We start with a nanobody and its target, a toxin-antitoxin system protein from Campylobacterota.

Here is the target: MKRFDEWNDLKKDLDEKEEFVIPKEREVYWASIGENIGYEQNGKGGSFSRPVLIVKKYSKNMFFGVPLSTQIKEGSFFYNFTFLDETSNALIVQSRLFDAKRLENRLGMISEEDFENIKGKIKVLLGM

And here is the starting nanobody: ELQLVESGGGLVQAGGSLTVSCAASGSSFGVVPTGWSRQAPGKERELVAEIKRNGRLNYADTVKGRFTISRDNAKNTLYLQMNSLKPEDTAMYYCAAKGLMSEDFGGYQYWGQGTQVTVSG

Here is the predicted structure of the unmutated complex.
Amino acid sequence: MKRFDEWNDLKKDLDEKEEFVIPKEREVYWASIGENIGYEQNGKGGSFSRPVLIVKKYSKNMFFGVPLSTQIKEGSFFYNFTFLDETSNALIVQSRLFDAKRLENRLGMISEEDFENIKGKIKVLLGM
Amino acid sequence: ELQLVESGGGLVQAGGSLTVSCAASGSSFGVVPTGWSRQAPGKERELVAEIKRNGRLNYADTVKGRFTISRDNAKNTLYLQMNSLKPEDTAMYYCAAKGLMSEDFGGYQYWGQGTQVTVSG
Repeated sequence: MKRFDEWNDLKKDLDEKEEFVIPKEREVYWASIGENIGYEQNGKGGSFSRPVLIVKKYSKNMFFGVPLSTQIKEGSFFYNFTFLDETSNALIVQSRLFDAKRLENRLGMISEEDFENIKGKIKVLLGM
Repeated sequence: ELQLVESGGGLVQAGGSLTVSCAASGSSFGVVPTGWSRQAPGKERELVAEIKRNGRLNYADTVKGRFTISRDNAKNTLYLQMNSLKPEDTAMYYCAAKGLMSEDFGGYQYWGQGTQVTVSG
């Protein structure tokens, strides 16, 4: 069962947060992405968080990001890679706009090669 | 893959001090939660100190004010400084770390072999 009410409480706290983490492209952060609808990606644990790669910075407040997973999957919706010596999967189809207030701790930066491959998969998925 | 090796255990008199170390191998060590647990004979393993994902330190009530956890990311090493040691602190001390994508409340995935601390007197 999804924890919508619990997420709603955290969401209110996040919205009021005075956030100074400025998104930087190619970096990966833990981000509170919440409890969502249907096949939309959910966060885990008490902070409803998942690692998110920052693909495009729009402003200090907004970025386009890709959630990450440890589950290896194949196909156009996904990109498998190694990050900090661990298996990772970029959930290409789950790419979206995020507010920087969702960002928590920095995990690091992915390789330039993986970053370009991920951008390439997003482009193809969007029919561009 | 993260590997952990403890060292620095030994025999110490009550009231004394001892530092145990944990050498880590792996690129994720500096960004994952890590901590120290201990297990005395016939008892369950208990978490005594940890560094959380956000860098916050947490200590068991039984060691607060006496133990200090720290991490040196340049040396990939975790430390536990133990002061004012008591016979009740006698235990096997284990270094532990969480996986890169583990939740704050998830269990520890990586464990060392342990180092014995024995407090006499």

Every structure and binding effect you will meet is computed, not measured. Numbering runs sequentially along each chain, without an antibody scheme.

All three binding loops reach the target. In CDR1, S27 meets the target loop at L84 and D85, and V31 rests on target L107. In CDR2, R53 lies against target W30 and N105 and forms a salt bridge with E104. In CDR3, L100 covers target F83, L84 and E86, M101 nestles among target P51, L68, S69, T70 and S88, and E103 leans on target K44. This is our current lead.

## Design 1: R53S and F105V

We pair R53S in CDR2 with F105V in CDR3, and the prediction places them far below the current lead. No reliable pose emerges. Serine cannot supply arginine's salt bridge, a plausible cost, but binder F105, which grazed target G46, changes too.

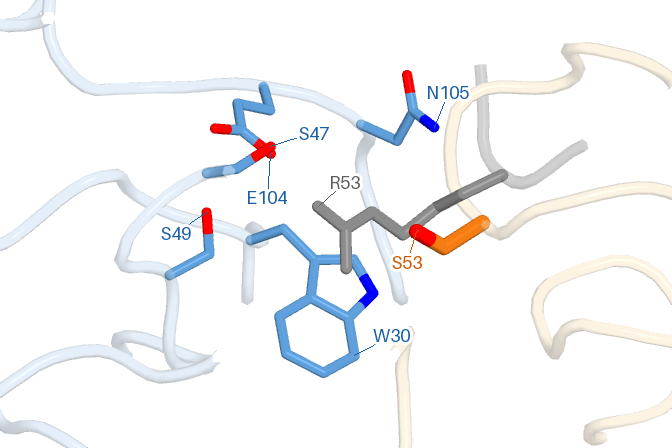
R53S, with the old side chain gray and the new one orange, beside target W30, E104 and N105 in blue. Each close-up shows one of several predicted models, with close polar atoms joined by dashes; the text follows the consensus of the predictions, so the two can differ.

## Design 2: G26H

Next is G26H in CDR1, and the computed verdict is a large loss. Glycine only brushed target D85, and the variant cannot be placed with confidence, so the contacts leave this unexplained.

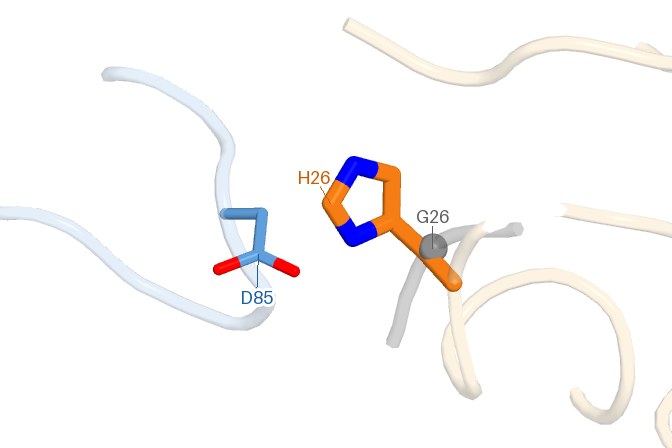
G26H laid onto the earlier design's pose, near target D85.

## Design 3: S27Y and S28M

Together, S27Y and S28M in CDR1 are expected to leave the nanobody less able to bind. The first serine hydrogen-bonded to target D85, while the second skimmed L84 and E86. Two larger side chains may crowd this loop, though we have no dependable pose to check.

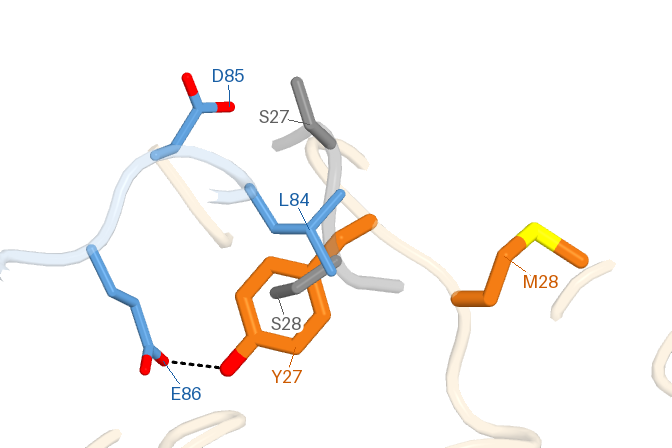
S27Y and S28M beside target L84, D85 and E86.

## Design 4: M101V and F105T

With M101V and F105T in CDR3, modelled binding is weaker. The pose is uncertain. Short, branched valine probably cannot reach across the target patch around P51 and L68 as methionine did, although either edit could be responsible.

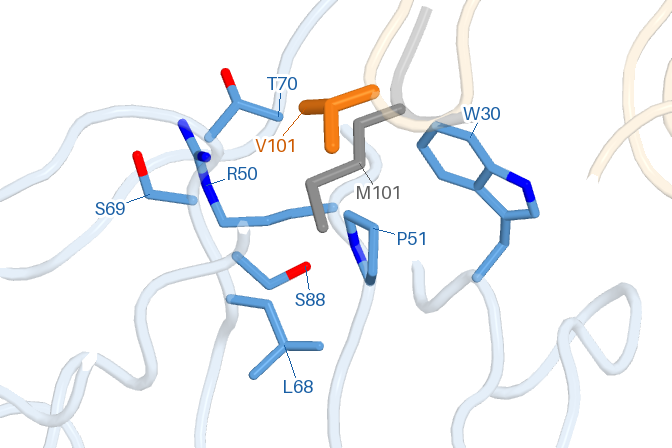
M101V among target P51, L68, S69, T70 and S88.

## Design 5: R53N and M101F

Combining R53N in CDR2 with M101F in CDR3 is predicted to strongly disfavor binding. Two well-connected residues change at once, and no trustworthy pose results. Losing the charge opposite target E104 might be enough, so we cannot judge phenylalanine separately.

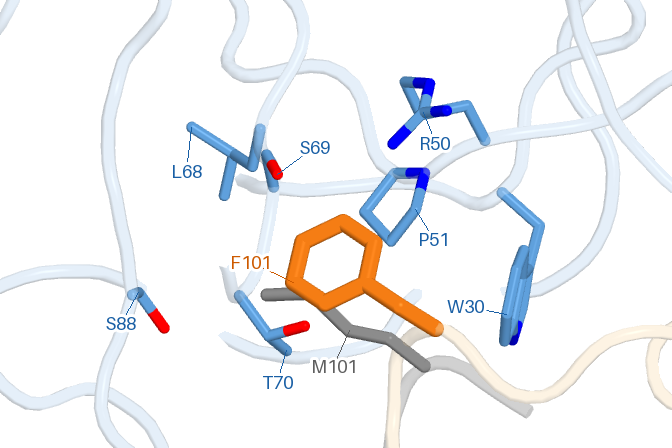
M101F with target P51, L68, T70 and S88.

## Design 6: E103S

Under E103S in CDR3, the computed interaction is greatly favored, and this becomes the current lead. Serine still rests on target K44. Elsewhere, binder R53 gains a hydrogen bond to target S49, and binder D104 meets target G45 and bonds to the G46 backbone, while binder L100 loses its backbone bond to target E86.

You might expect glutamate to suit a lysine neighbor, but it made no salt bridge here. The smaller residue may let CDR3 settle closer.

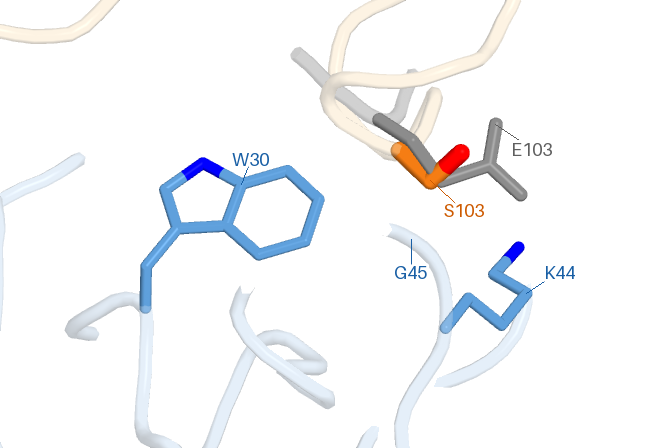
E103S beside target W30, K44 and G45.

## Design 7: V31Q

Keeping E103S, we add V31Q in CDR1, which the calculation ranks far below the current lead. Valine made a nonpolar contact with target L107. Longer, polar glutamine presumably suits that surface poorly, but its placement is unresolved.

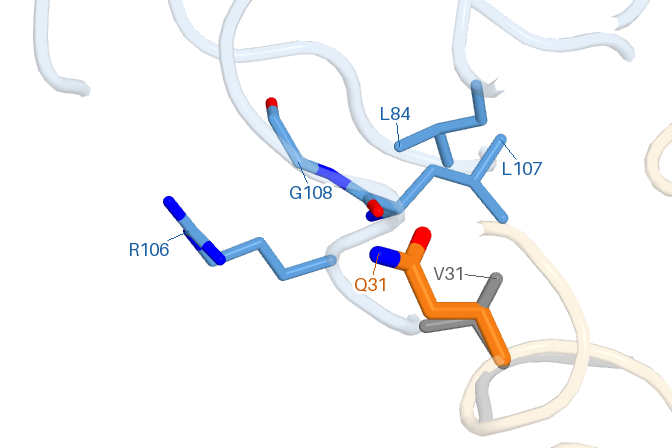
V31Q laid onto the earlier design's pose, near target L84 and L107.

## Design 8: G26H and F105D

Now take G26H in CDR1 with F105D in CDR3. The predicted verdict is a gain, and both join the current lead. Histidine lies against target D85 and E86 and hydrogen-bonds to E86. Nearby, binder S28 gains bonds to target E86 and the L84 backbone. Aspartate keeps phenylalanine's contact with target G45 but not G46, and some packing on target L84 and N105 goes.

Remember that G26H alone fared badly in the starting design. Its effect apparently depends on E103S, F105D or both.

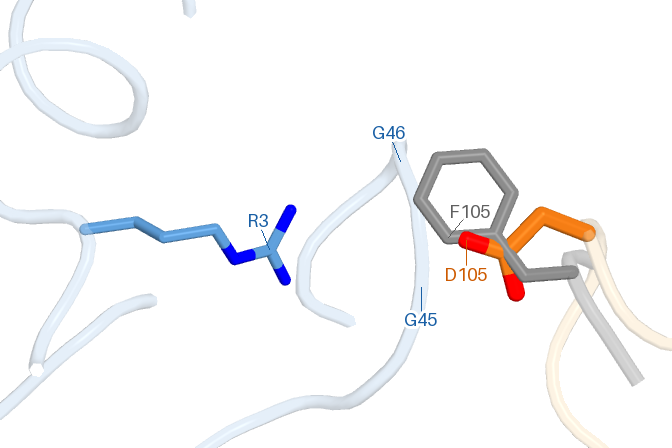
F105D near target R3, G45 and G46.

## Design 9: D105S

The CDR3 edit D105S is expected to leave a weaker binder. Aspartate sat against target G45, whereas serine only grazes G45 and G46. Aspartate's extra reach, or its charge, may help hold this loop.

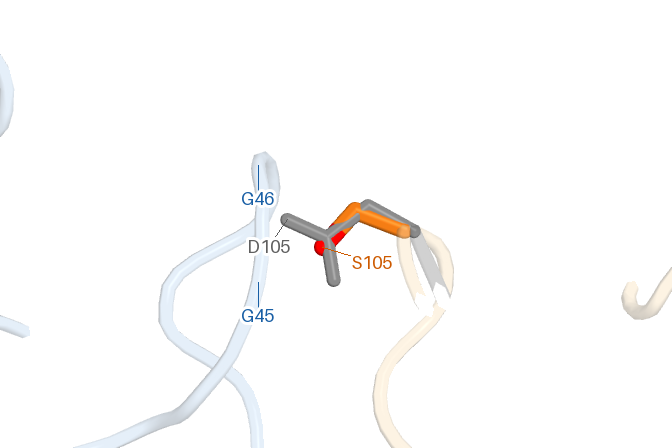
D105S opposite target G45 and G46.

## Design 10: R53L and D104S

With R53L in CDR2 and D104S in CDR3, the nanobody is predicted to bind much less tightly. Arginine bonded to target S47, S49 and E104, and aspartate to G46 and S47. There is no reliable new pose, but leucine's side chain cannot hydrogen-bond, so this polar network probably suffers.

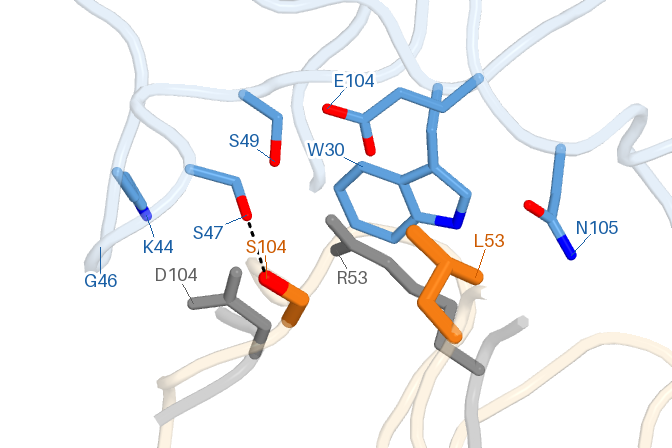
R53L and D104S with target W30, G46, S47, S49 and E104.

## Design 11: S28L and R53Y

S28L in CDR1 plus R53Y in CDR2 heavily disfavors modelled binding. We remove both the hydroxyl that bonded to target E86 and the charge paired with target E104. Either could matter, and the variant finds no convincing pose.

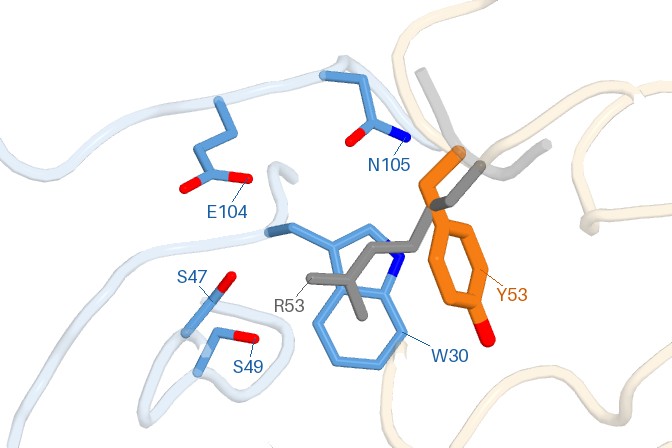
R53Y near target W30, S47, S49 and E104.

## Design 12: H26N and N54T

Under H26N in CDR1 and N54T in CDR2, the predicted interaction is essentially unaffected, and the current lead stays. Asparagine, like histidine, touches target D85 and hydrogen-bonds to E86, which may explain the tie. Binder position 54 only brushes target N105 with either residue.

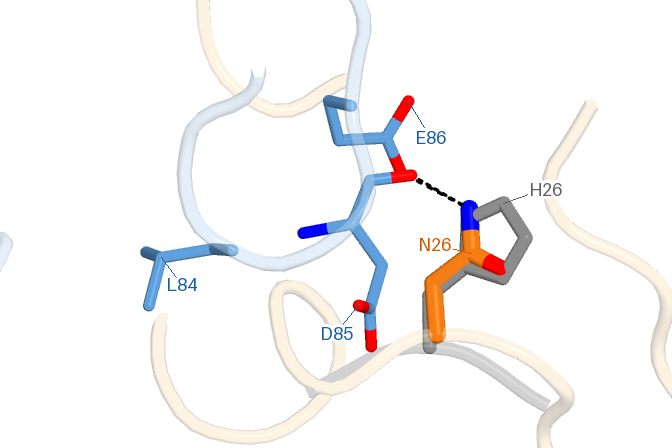
H26N beside target L84, D85 and E86.

## Design 13: R56K and M101Y

The prediction puts R56K in CDR2 with M101Y in CDR3 above the current lead, so we carry both forward. Tyrosine gives up methionine's backbone bond to target K44, keeps its packing, and adds packing and a hydrogen bond at target S88. Binder L100 also picks up target L84 and L107. Binder position 56 makes no lasting contact before or after, so tyrosine is the likelier contributor, though it is never tested alone.

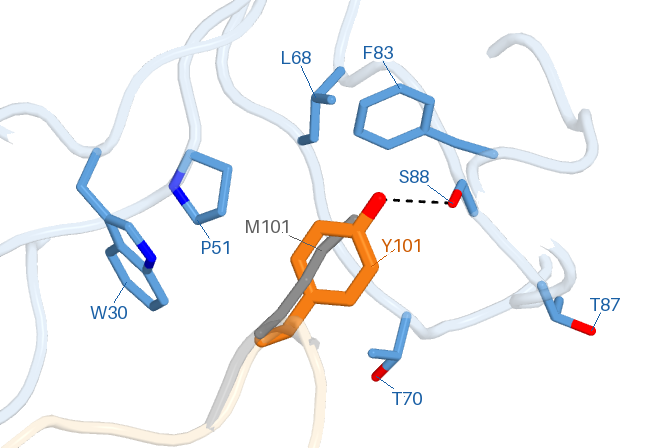
M101Y among target P51, L68, T70 and S88.

## Design 14: R53F and D104T

For R53F in CDR2 with D104T in CDR3, the computed verdict is a large loss. Phenylalanine lies on target W30 and N105 but forfeits the bonds to S47, S49 and E104. Threonine keeps a bond to target S47 and touches W30, while losing G45 and G46. Added packing seems a poor exchange for these polar contacts.

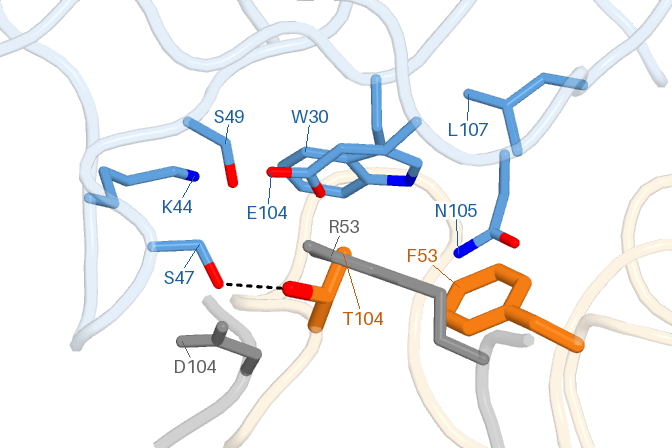
R53F and D104T with target W30, S47, E104 and N105.

## Design 15: R53Y and S103V

R53Y in CDR2 with S103V in CDR3 is expected to make the nanobody less able to bind. Tyrosine hydrogen-bonds to target W30, and valine spreads from target K44 onto W30 and G45. Yet the salt bridge disappears, along with hydrogen bonds from all three binder loops, which probably outweighs those additions.

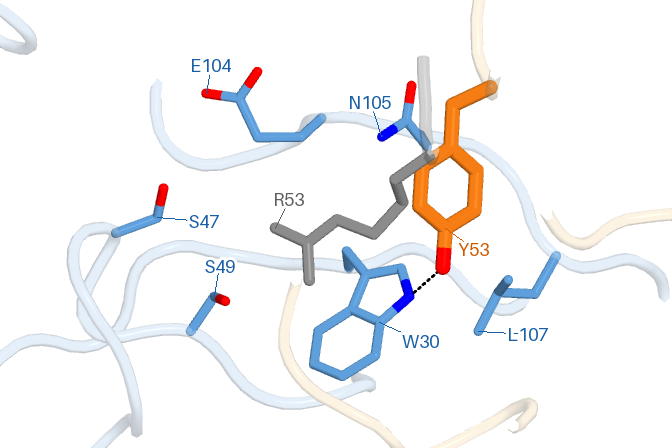
R53Y beside target W30, E104 and N105.

## Design 16: S28D

With S28D alone in CDR1, predicted binding is far weaker. Serine hydrogen-bonded to target E86, whereas aspartate brings a negative charge close to it. Binder H26 also loses hold of that glutamate, and binder S27 loses its bond to the target L84 backbone. Repulsion likely unsettles the whole stretch.

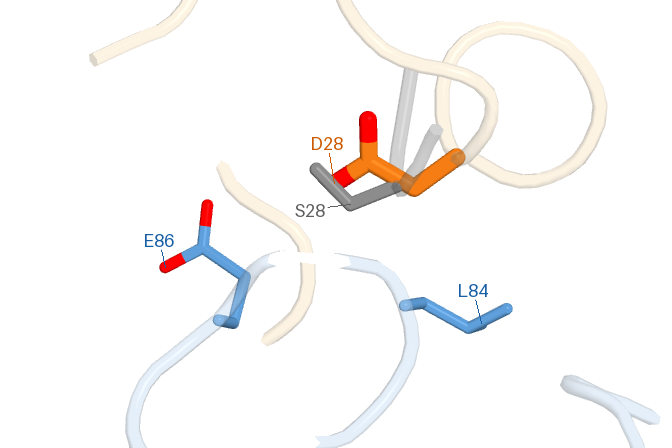
S28D near target L84 and E86.

## Design 17: S27N

S27N in CDR1 has a roughly neutral influence on modelled binding, and we keep serine. Asparagine preserves the hydrogen bonds to target D85 and trades the bond to the L84 backbone for packing, apparently an even exchange.

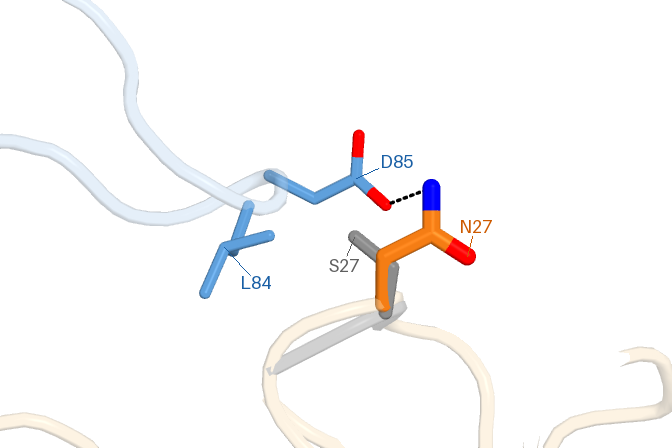
S27N beside target L84 and D85.

## What this target wants

The best design carries G26H, R56K, M101Y, E103S and F105D. It is predicted to bind far better than the start, with a confidently modelled interface.

Here is its sequence: ELQLVESGGGLVQAGGSLTVSCAASHSSFGVVPTGWSRQAPGKERELVAEIKRNGKLNYADTVKGRFTISRDNAKNTLYLQMNSLKPEDTAMYYCAAKGLYSSDDGGYQYWGQGTQVTVSG

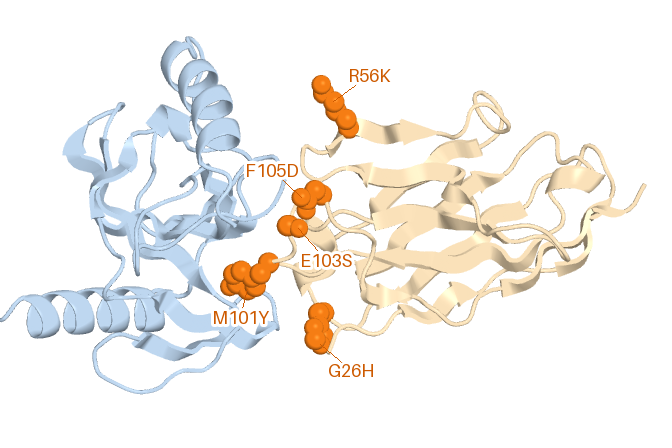
The final complex, with the target pale blue, the binder pale orange and side chains that differ from the start as orange spheres.

So what do the predictions favor? In CDR1, they favor hydrogen-bonding residues facing the target's acidic D85 and E86: histidine or asparagine at 26, given the later CDR3, serine or asparagine at 27, and serine at 28. Nonpolar binder V31 and L100 cover target L107.

In CDR2, they favor arginine at 53, which combines packing on target W30 with hydrogen bonds and a salt bridge. Every design replacing it ranks lower, though each carries a second edit.

In CDR3, they favor tyrosine at 101 reaching target S88, a small serine at 103, and aspartates at 104 and 105 along the target's glycine-rich loop.

And they advise against a negative charge at binder position 28, glutamine at 31, glutamate at 103, and giving up polar bonds for extra packing.